# Substitutions in a nanobody against a Caudoviricetes endonuclease

The target is an endonuclease from Caudoviricetes, or possibly one domain of it.

Target sequence: MLELIQDARNREPNCALYLYYIPRESLYYIADHHLKVKMPDGSWKEHLRYIDCFNPSNTYARSLDMFKVDRWQVLTASEAREFYETGNLPL

Starting nanobody, numbered sequentially rather than by an antibody scheme: QVQLQESGGGLVQAGGSLRLSCVASGRTSRFYIDVWFRQAPGKERKFVAAIYKAGTIYAESVKGRFTISRDNAKNTVHLQMNSLKPEDTAVYYCHSLDLDSARDYWGKGTQVTVSS

Folding the sequences together gives this model.
């Protein structure tokens, strides 16, 4: 997940970032990039807090290591706008 | 500052129609996802419908009865509500997500009451 975030920032620095879940074609905005959650074992894990762009009552937090990266994309603001304009992700 | 203001709520008999409006001010971009939510007394806020340039999405409970639309020239989103039922009684909120900044905004709500 960190590599996907870094790749998106390399494509478009200083922009809002989005998550796209490929199997359901669902779009989320990343509301917090620096959320640390204390785990039951006493360790701290970094999480993303993300919110459904189409239903903002659906809010989620997930540790970076729990993302199956082959099922997710990290989009830039320009790429999210392309989805807005066409209903399709840019290639 | 983006501000959202709902209007068009009121009292209507079952089977009737209402048209809600949400007027946005202070928008700095044109790339918004606009959503209607509703909240019945003592219940959680629920999704009703969403509109973006490429499409619309409806909650199953309103599909075929409600139509979301948008007038970009007036920065206004509408919800046409037909075949109203007492179960549609709620405060209706508009919500807007700015895709450039990932900031979201809420209106204050408008009451819809459907009498049997």
């Amino acid at each position: 997940m960190l590599e996907l975030i870094q790749d998106a920032r390399n494509r478009e620095p200083n922009c809002a970032l989005y998550l796209y879940y490929i199997p359901r074609e669902s779009l989320y905005y990343i509301a917090d990039h620096h959320l640390k959650v204390k785990m039951p074992d006493g360790s701290w894990k970094e999480h993303l807090r993300y919110i459904d762009c189409f239903n903002p009552s659906n809010t989620y937090a997930r540790s970076l290591d729990m993302f199956k990266v082959d099922r997710w994309q990290v989009l830039t603001a320009s790429e999210a706008r392309e989805f807005y304009e066409t209903g399709n992700l840019p290639l | 500052q983006v501000q959202l203001q709902e209007s068009g709520g009121g009292l209507v008999q079952a089977g009737g129609s209402l048209r809600l409006s949400c007027v946005a001010s202070g928008r700095t971009s044109r790339f918004y996802i606009d959503v209607w939510f509703r909240q019945a007394p003592g219940k959680e806020r629920k999704f009703v419908a969403a509109i973006y340039k490429a499409g619309t999405i409806y909650a199953e409970s309103v599909k075929g009865r409600f139509t979301i639309s948008r007038d970009n020239a007036k920065n206004t989103v509408h919800l046409q509500m037909n075949s109203l039922k007492p179960e549609d009684t709620a405060v209706y909120y508009c919500h807007s997500l700015d895709l450039d900044s990932a900031r979201d905004y809420w209106g204050k709500g408008t009451q819809v009451t459907v009498s049997s």

All structures and changes in binding described here are computed predictions, not measurements.

## F31Y/K53N/I57K

Q: How does the starting nanobody respond to F31Y in CDR1 together with K53N/I57K in CDR2?

A: The modelled interface improves, and this candidate becomes the incumbent, the design that further substitutions build on. Binder Tyr31 keeps the phenylalanine's contacts with target Arg81, Tyr84 and Glu85. Binder Asn53 trades a salt bridge to target Glu85 for hydrogen bonds to both Tyr84 and Glu85, which may suit this helix better. Lys57, like the isoleucine it replaces, rests against target Phe54.

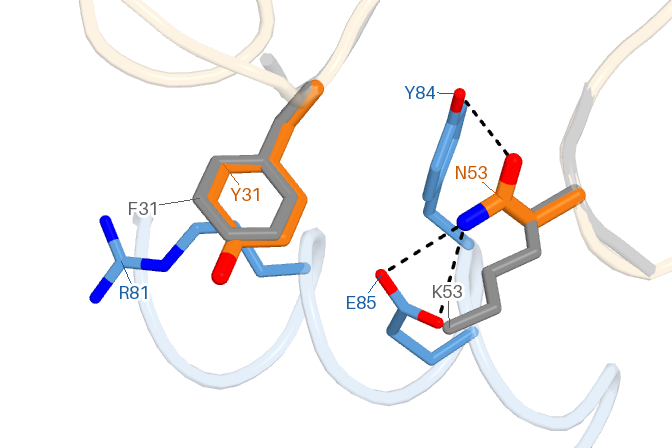
F31Y/K53N beside target Arg81, Tyr84 and Glu85, with old side chains gray, new ones orange and target residues blue. Throughout, dashed lines are the polar contacts of just the one model drawn; the text goes by what most predictions agree on, which may be fewer bonds.

## N53V/K57I

Q: What happens when N53V/K57I makes CDR2 more hydrophobic?

A: The pair is predicted to be deleterious, so the incumbent stays. Binder Val53 retains packing and a backbone hydrogen bond with target Tyr84 but loses Glu85, plausibly because it lacks asparagine's polar amide. Neighbouring Ala54 loses its backbone hydrogen bond to target Tyr84 and its contact with Thr86. Binder position 57 touches target Phe54 either way.

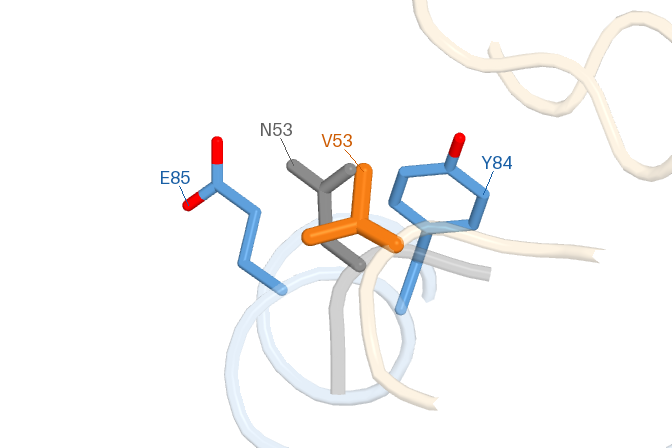
N53V beside target Tyr84 and Glu85.

## I33V/L97F

Q: I33V/L97F shortens a CDR1 side chain and puts a ring in CDR3. What is the effect?

A: It is predicted to be beneficial, and both substitutions are carried forward. Binder Val33 still meets target Phe54 and Tyr84. Binder Phe97 keeps target Cys53 and exchanges Tyr29 for Pro56, a proline that may suit an aromatic partner. Elsewhere, binder Lys57 gains hydrogen bonds to the backbone of target Arg24 and Glu25. There are losses too: binder Phe37 and Trp106 leave target Pro56, and binder Asn53 stops hydrogen bonding to target Tyr84.

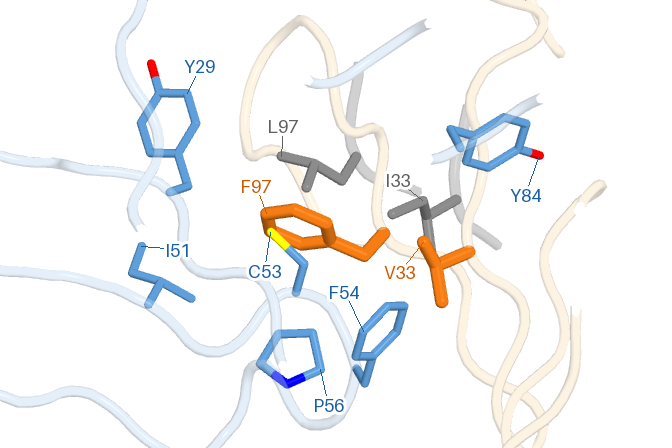
I33V/L97F among target Tyr29, Ile51, Cys53, Phe54, Pro56 and Tyr84.

## Y31D/Y52H

Q: What follows when Y31D/Y52H replaces two binder tyrosines with smaller polar residues?

A: The modelled interface deteriorates sharply, and the candidate is dropped. In the incumbent, Tyr31 lies against target Arg81, Tyr84 and Glu85, while binder Tyr52 meets target Phe54, Phe83 and Tyr84. The candidate cannot be placed reliably, so its contacts are unknown, though lost aromatic packing is a reasonable suspicion.

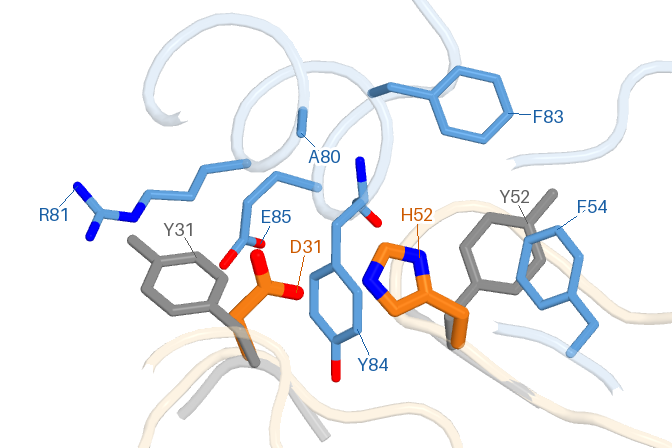
Y31D/Y52H laid onto the earlier design's pose, near target Phe54, Arg81, Phe83, Tyr84 and Glu85.

## A50L/D100W

Q: How does the binder fare with larger side chains in CDR2 and CDR3, through A50L/D100W?

A: This candidate is predicted to be strongly deleterious and is not kept. Binder Leu50 presses against target Phe54, which alanine only grazes. Binder Trp100 lies against target Arg81 but cannot form aspartate's salt bridge, and binder Leu99 loses target Ala80. The missing charge pair may outweigh the added packing, or Leu50 may crowd its site.

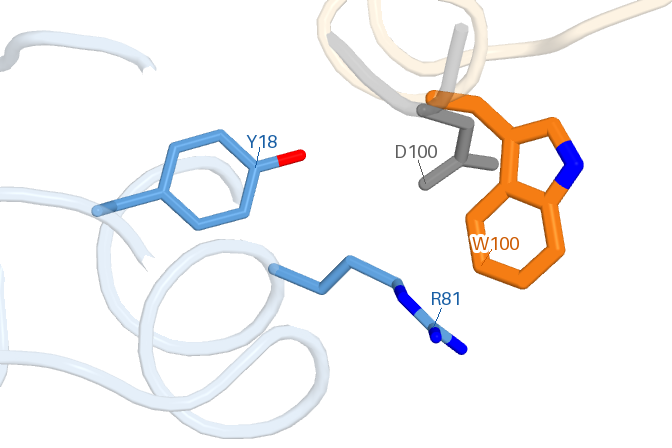
D100W beside target Tyr18 and Arg81.

## Y32W/D104S

Q: What comes of Y32W/D104S, which enlarges a CDR1 ring and removes a CDR3 charge?

A: The modelled interface improves, making this the new incumbent. The contacts do little to explain why. Binder position 32 keeps its backbone hydrogen bond to target Tyr84, and binder position 104 still only brushes target Pro56. Binder Phe37 gains target Ser57, while binder Leu99 loses target Ala80.

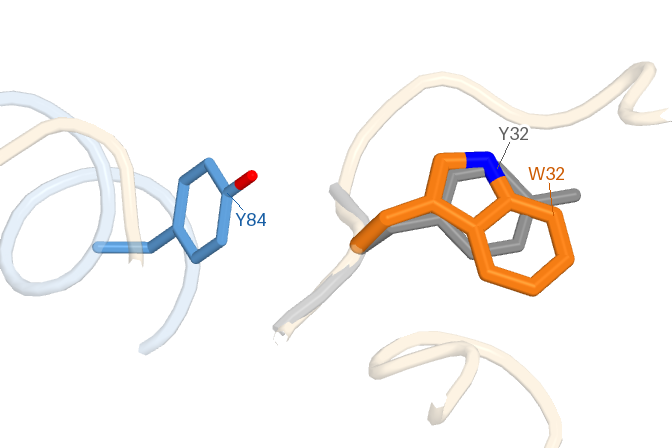
Y32W beside target Tyr84.

## Y31N/V33L

Q: How does CDR1 respond to an amide and a longer aliphatic side chain, Y31N/V33L?

A: A strongly deleterious effect is predicted, and the incumbent stands. Binder Asn31 reaches target Arg81 but not Tyr84 or Glu85, suggesting that it is too small to cover the helix as tyrosine does. Binder Leu33 keeps valine's partners. Although some contacts appear elsewhere, binder Trp32 loses its backbone hydrogen bond to target Tyr84.

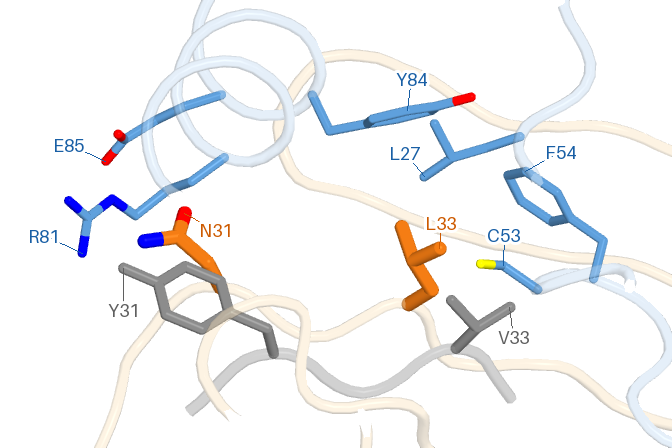
Y31N/V33L near target Phe54, Arg81, Tyr84 and Glu85.

## N53M/D100L/A102F

Q: N53M/D100L/A102F adds hydrophobic surface to CDR2 and CDR3. What is the result?

A: The modelled interface deteriorates markedly, so none is retained. Binder Phe102 extends alanine's contact with target Tyr29 to Ala16 and Tyr18. However, binder Met53 gives up the hydrogen bond to target Glu85, and binder Leu100 replaces the salt bridge to target Arg81 with simple packing. These polar losses may outweigh the gains, which include a hydrogen bond from binder Tyr31 to target Glu85.

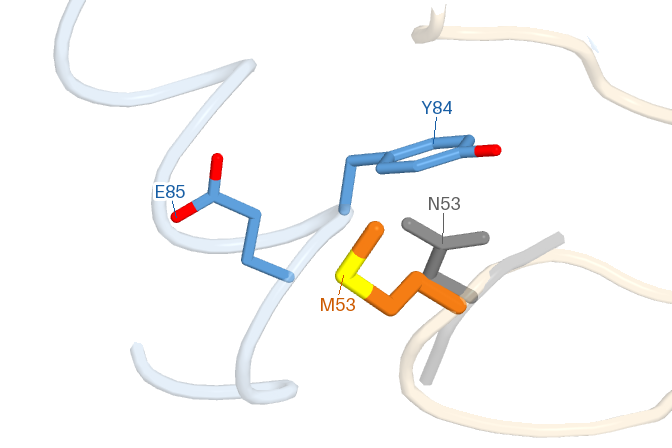
N53M beside target Tyr84 and Glu85.

## Y31W/V35F

Q: What does extra aromatic bulk in CDR1, from Y31W/V35F, do?

A: It is predicted to be deleterious and is set aside. Binder Trp31 keeps tyrosine's partners and adds a hydrogen bond to target Glu85. Binder Phe35 settles against target Phe54 and Pro56, which valine scarcely reaches. Yet binder Lys57 loses its hydrogen bonds to the backbone of target Arg24 and Glu25, perhaps because the bulk shifts how the nanobody sits.

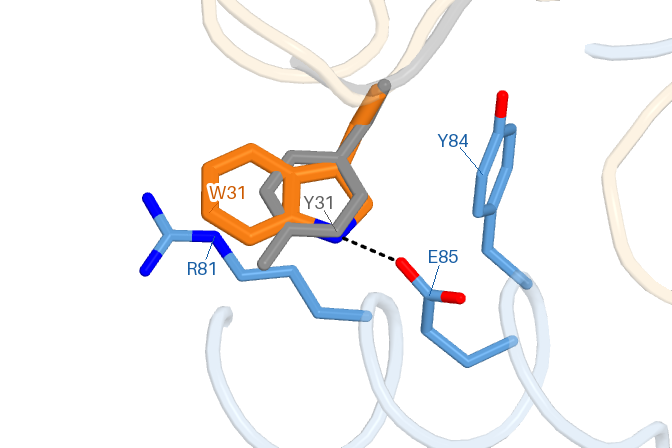
Y31W beside target Arg81, Tyr84 and Glu85.

## R30K/N53D/L99R

Q: What happens when R30K/N53D/L99R swaps one basic residue for another and introduces two charges?

A: The combination is predicted to be highly deleterious and is discarded. No dependable pose emerges, leaving only the old contacts as clues. Binder Arg30 hardly meets the target, but Asn53 hydrogen bonds to target Glu85, which could repel an aspartate. Binder Leu99 sits among target Tyr18, Cys53 and Tyr84, probably a poor setting for a charge.

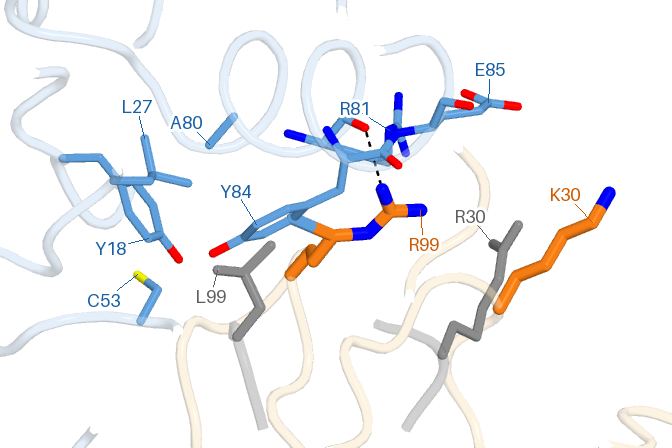
R30K/L99R near target Tyr18, Cys53, Arg81, Tyr84 and Glu85.

## V33I/N53R/K57I

Q: V33I/N53R/K57I restores two starting isoleucines and puts arginine in CDR2. How does it compare with the incumbent?

A: The modelled interface deteriorates, and the incumbent remains. Binder Ile33 adds target Cys53 to valine's contacts, and binder Arg53 forms a salt bridge with target Glu85 in place of a hydrogen bond. Binder Ile57 keeps target Phe54 but cannot make lysine's hydrogen bonds to the target backbone, a possible source of the decline. The binder's framework also loses packing at Phe37 and Phe47.

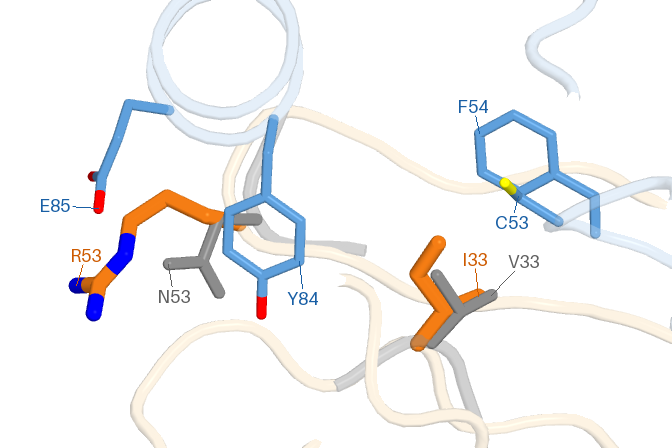
V33I/N53R beside target Cys53, Phe54, Tyr84 and Glu85.

## V33T/Y52R/S104T

Q: What is the effect of two threonines and an arginine, V33T/Y52R/S104T?

A: Together they are predicted to be strongly deleterious, and none is adopted. Binder Thr33 exchanges packing against target Tyr84 for a hydrogen bond, and binder Thr104 makes fuller contact with target Pro56. Binder Arg52 keeps target Tyr84 but leaves Phe54 for Phe83. Binder Trp32 also loses its backbone hydrogen bond and Asn53 its packing, suggesting that added polarity disturbs the fit around the target's aromatic rings.

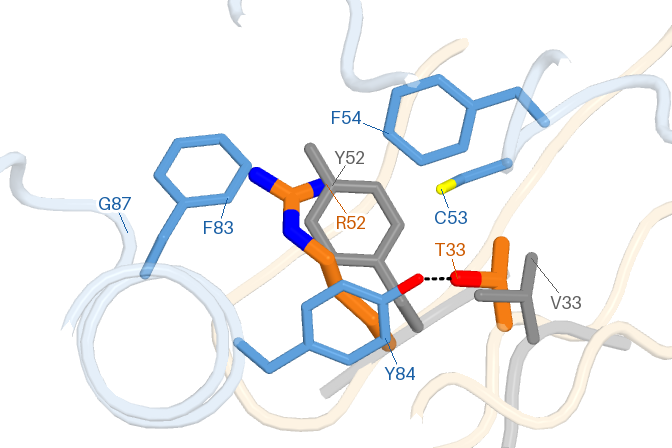
V33T/Y52R near target Phe54, Phe83 and Tyr84.

## N53I/K57F/L99I

Q: How does N53I/K57F/L99I fare, with a less polar CDR2 and a leucine isomer in CDR3?

A: The modelled interface deteriorates greatly, leaving the incumbent in place. The candidate's position on the target is too uncertain to assign contacts. Chemically, binder Ile53 and Phe57 lack the side-chain donors that Asn53 and Lys57 offer the target, and Ile99 may fit against target Tyr18 and Cys53 differently from leucine.

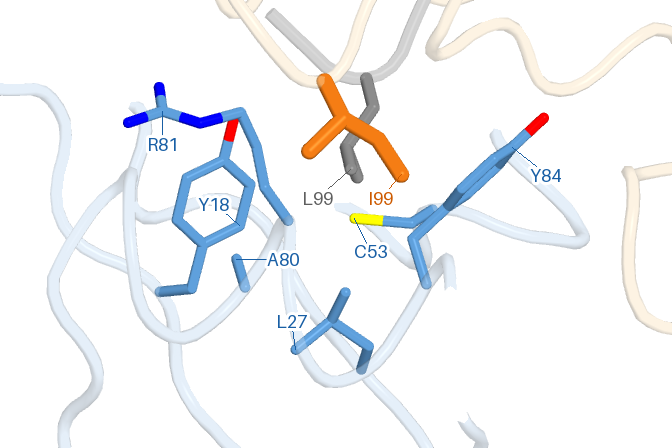
L99I near target Tyr18, Leu27, Cys53 and Tyr84.

## N53S/A102P

Q: What follows from N53S/A102P, a shorter polar residue in CDR2 and a proline in CDR3?

A: The pair is predicted to be highly deleterious and is not carried forward. Binder Ser53 still touches target Tyr84 and Glu85 but lacks asparagine's hydrogen bond. Binder Pro102 meets target Tyr29 as alanine does, while binder Phe97 loses target Ile51 and binder Phe37 loses target Ser57. Serine may be too short, or proline may constrain CDR3 unfavorably.

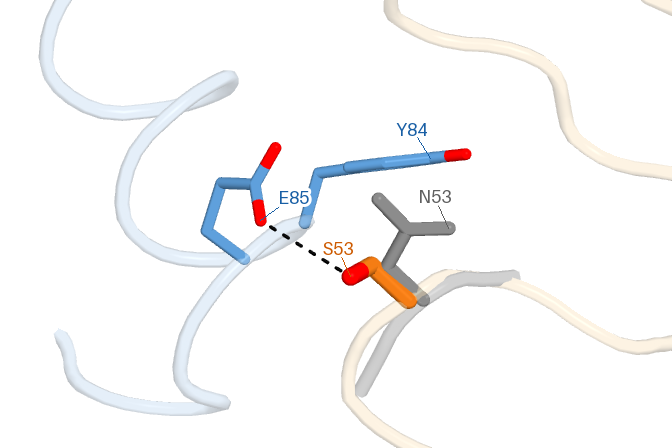
N53S beside target Tyr84 and Glu85.

## R30L/Y31L/S104Y

Q: R30L/Y31L/S104Y places two leucines in CDR1 and a tyrosine in CDR3. What happens?

A: The modelled interface deteriorates severely, and the incumbent is retained. Without a trustworthy pose, the cause is uncertain. Binder Arg30 and Ser104 only skim target Tyr84 and Pro56, respectively, so removing the binder's well-packed Tyr31 ring is a natural suspect. A bulky Tyr104 could also interfere.

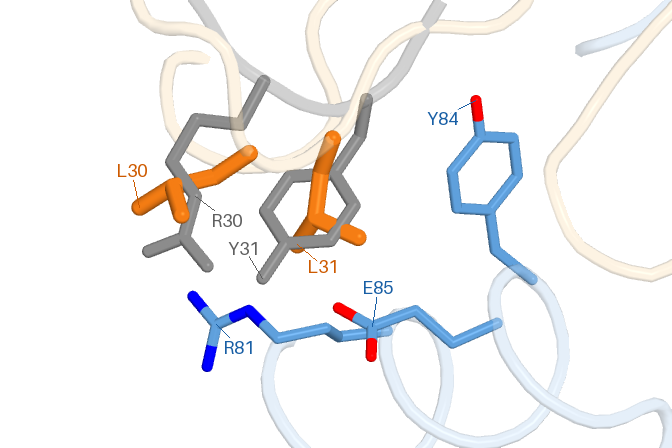
R30L/Y31L beside target Arg81, Tyr84 and Glu85.

## Y52K/L99I

Q: What does Y52K/L99I do, with lysine in CDR2 and a shifted side-chain branch in CDR3?

A: It is predicted to be strongly deleterious and is rejected. Binder Lys52 still reaches target Phe54 and Tyr84, but offers them no ring. Binder Ile99 keeps its backbone hydrogen bond to target Tyr18 and its contact with Tyr84, yet trades packing against Tyr18 and Cys53 for Ala80. Binder Phe37, Phe47 and Phe97 also lose contacts, suggesting a looser overall fit.

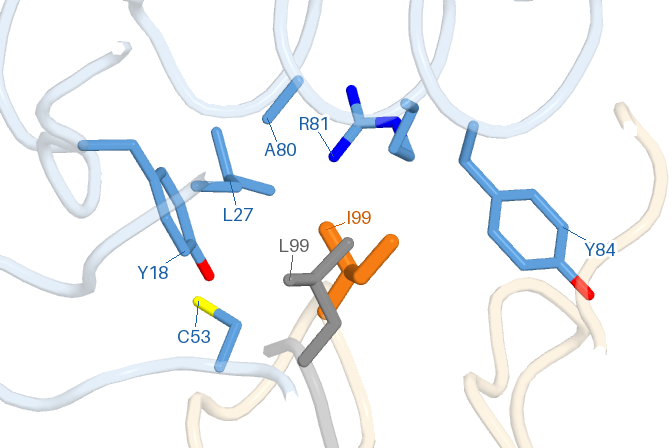
L99I near target Tyr18, Cys53, Ala80 and Tyr84.

## F31Y/Y32W/I33V/K53N/I57K/L97F/D104S

The best design overall combines F31Y/K53N/I57K, I33V/L97F and Y32W/D104S. Its interface is confidently modelled and is predicted to be far better than that of the starting nanobody.

Final sequence: QVQLQESGGGLVQAGGSLRLSCVASGRTSRYWVDVWFRQAPGKERKFVAAIYNAGTKYAESVKGRFTISRDNAKNTVHLQMNSLKPEDTAVYYCHSFDLDSARSYWGKGTQVTVSS

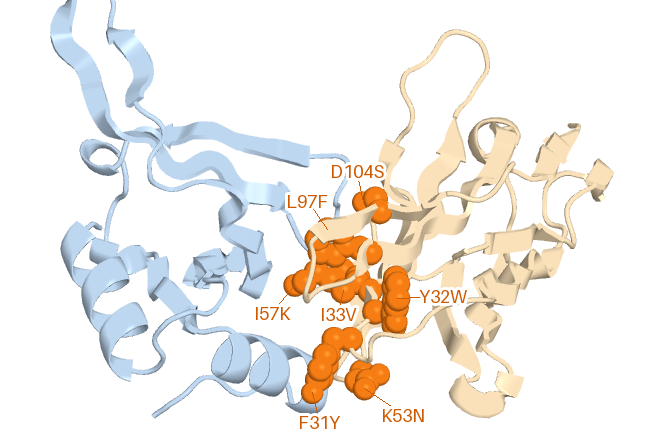
The final complex, with the target pale blue, the binder pale orange and side chains that differ from the start as orange spheres.

## What this target wants from a binder

Every candidate carries several substitutions, so preferences at single positions are inferences.

The predictions favor enclosing target Tyr84 and Phe54 with aromatic and compact hydrophobic side chains: tyrosines at binder positions 31 and 52, and valine at 33. Target Tyr84 also hydrogen bonds with binder Arg70 and the backbones of binder Trp32 and Ala54. In CDR3, they favor Leu99 against target Tyr18, Cys53 and Tyr84, and binder Phe97 against target Ile51, Cys53 and Pro56. Framework Phe37 and Phe47 cover target Asn55.

Around this core, the predictions favor specific polar partners: binder Asn53 for target Glu85, binder Lys57 for the backbone of target Arg24 and Glu25, and binder Asp100 for target Arg81.

They argue against making those polar positions hydrophobic, replacing either tyrosine with a smaller or charged residue, or changing the shape or charge of Leu99. Extra packing is no guarantee of better predicted binding, particularly when an existing hydrogen bond or salt bridge is lost along the way.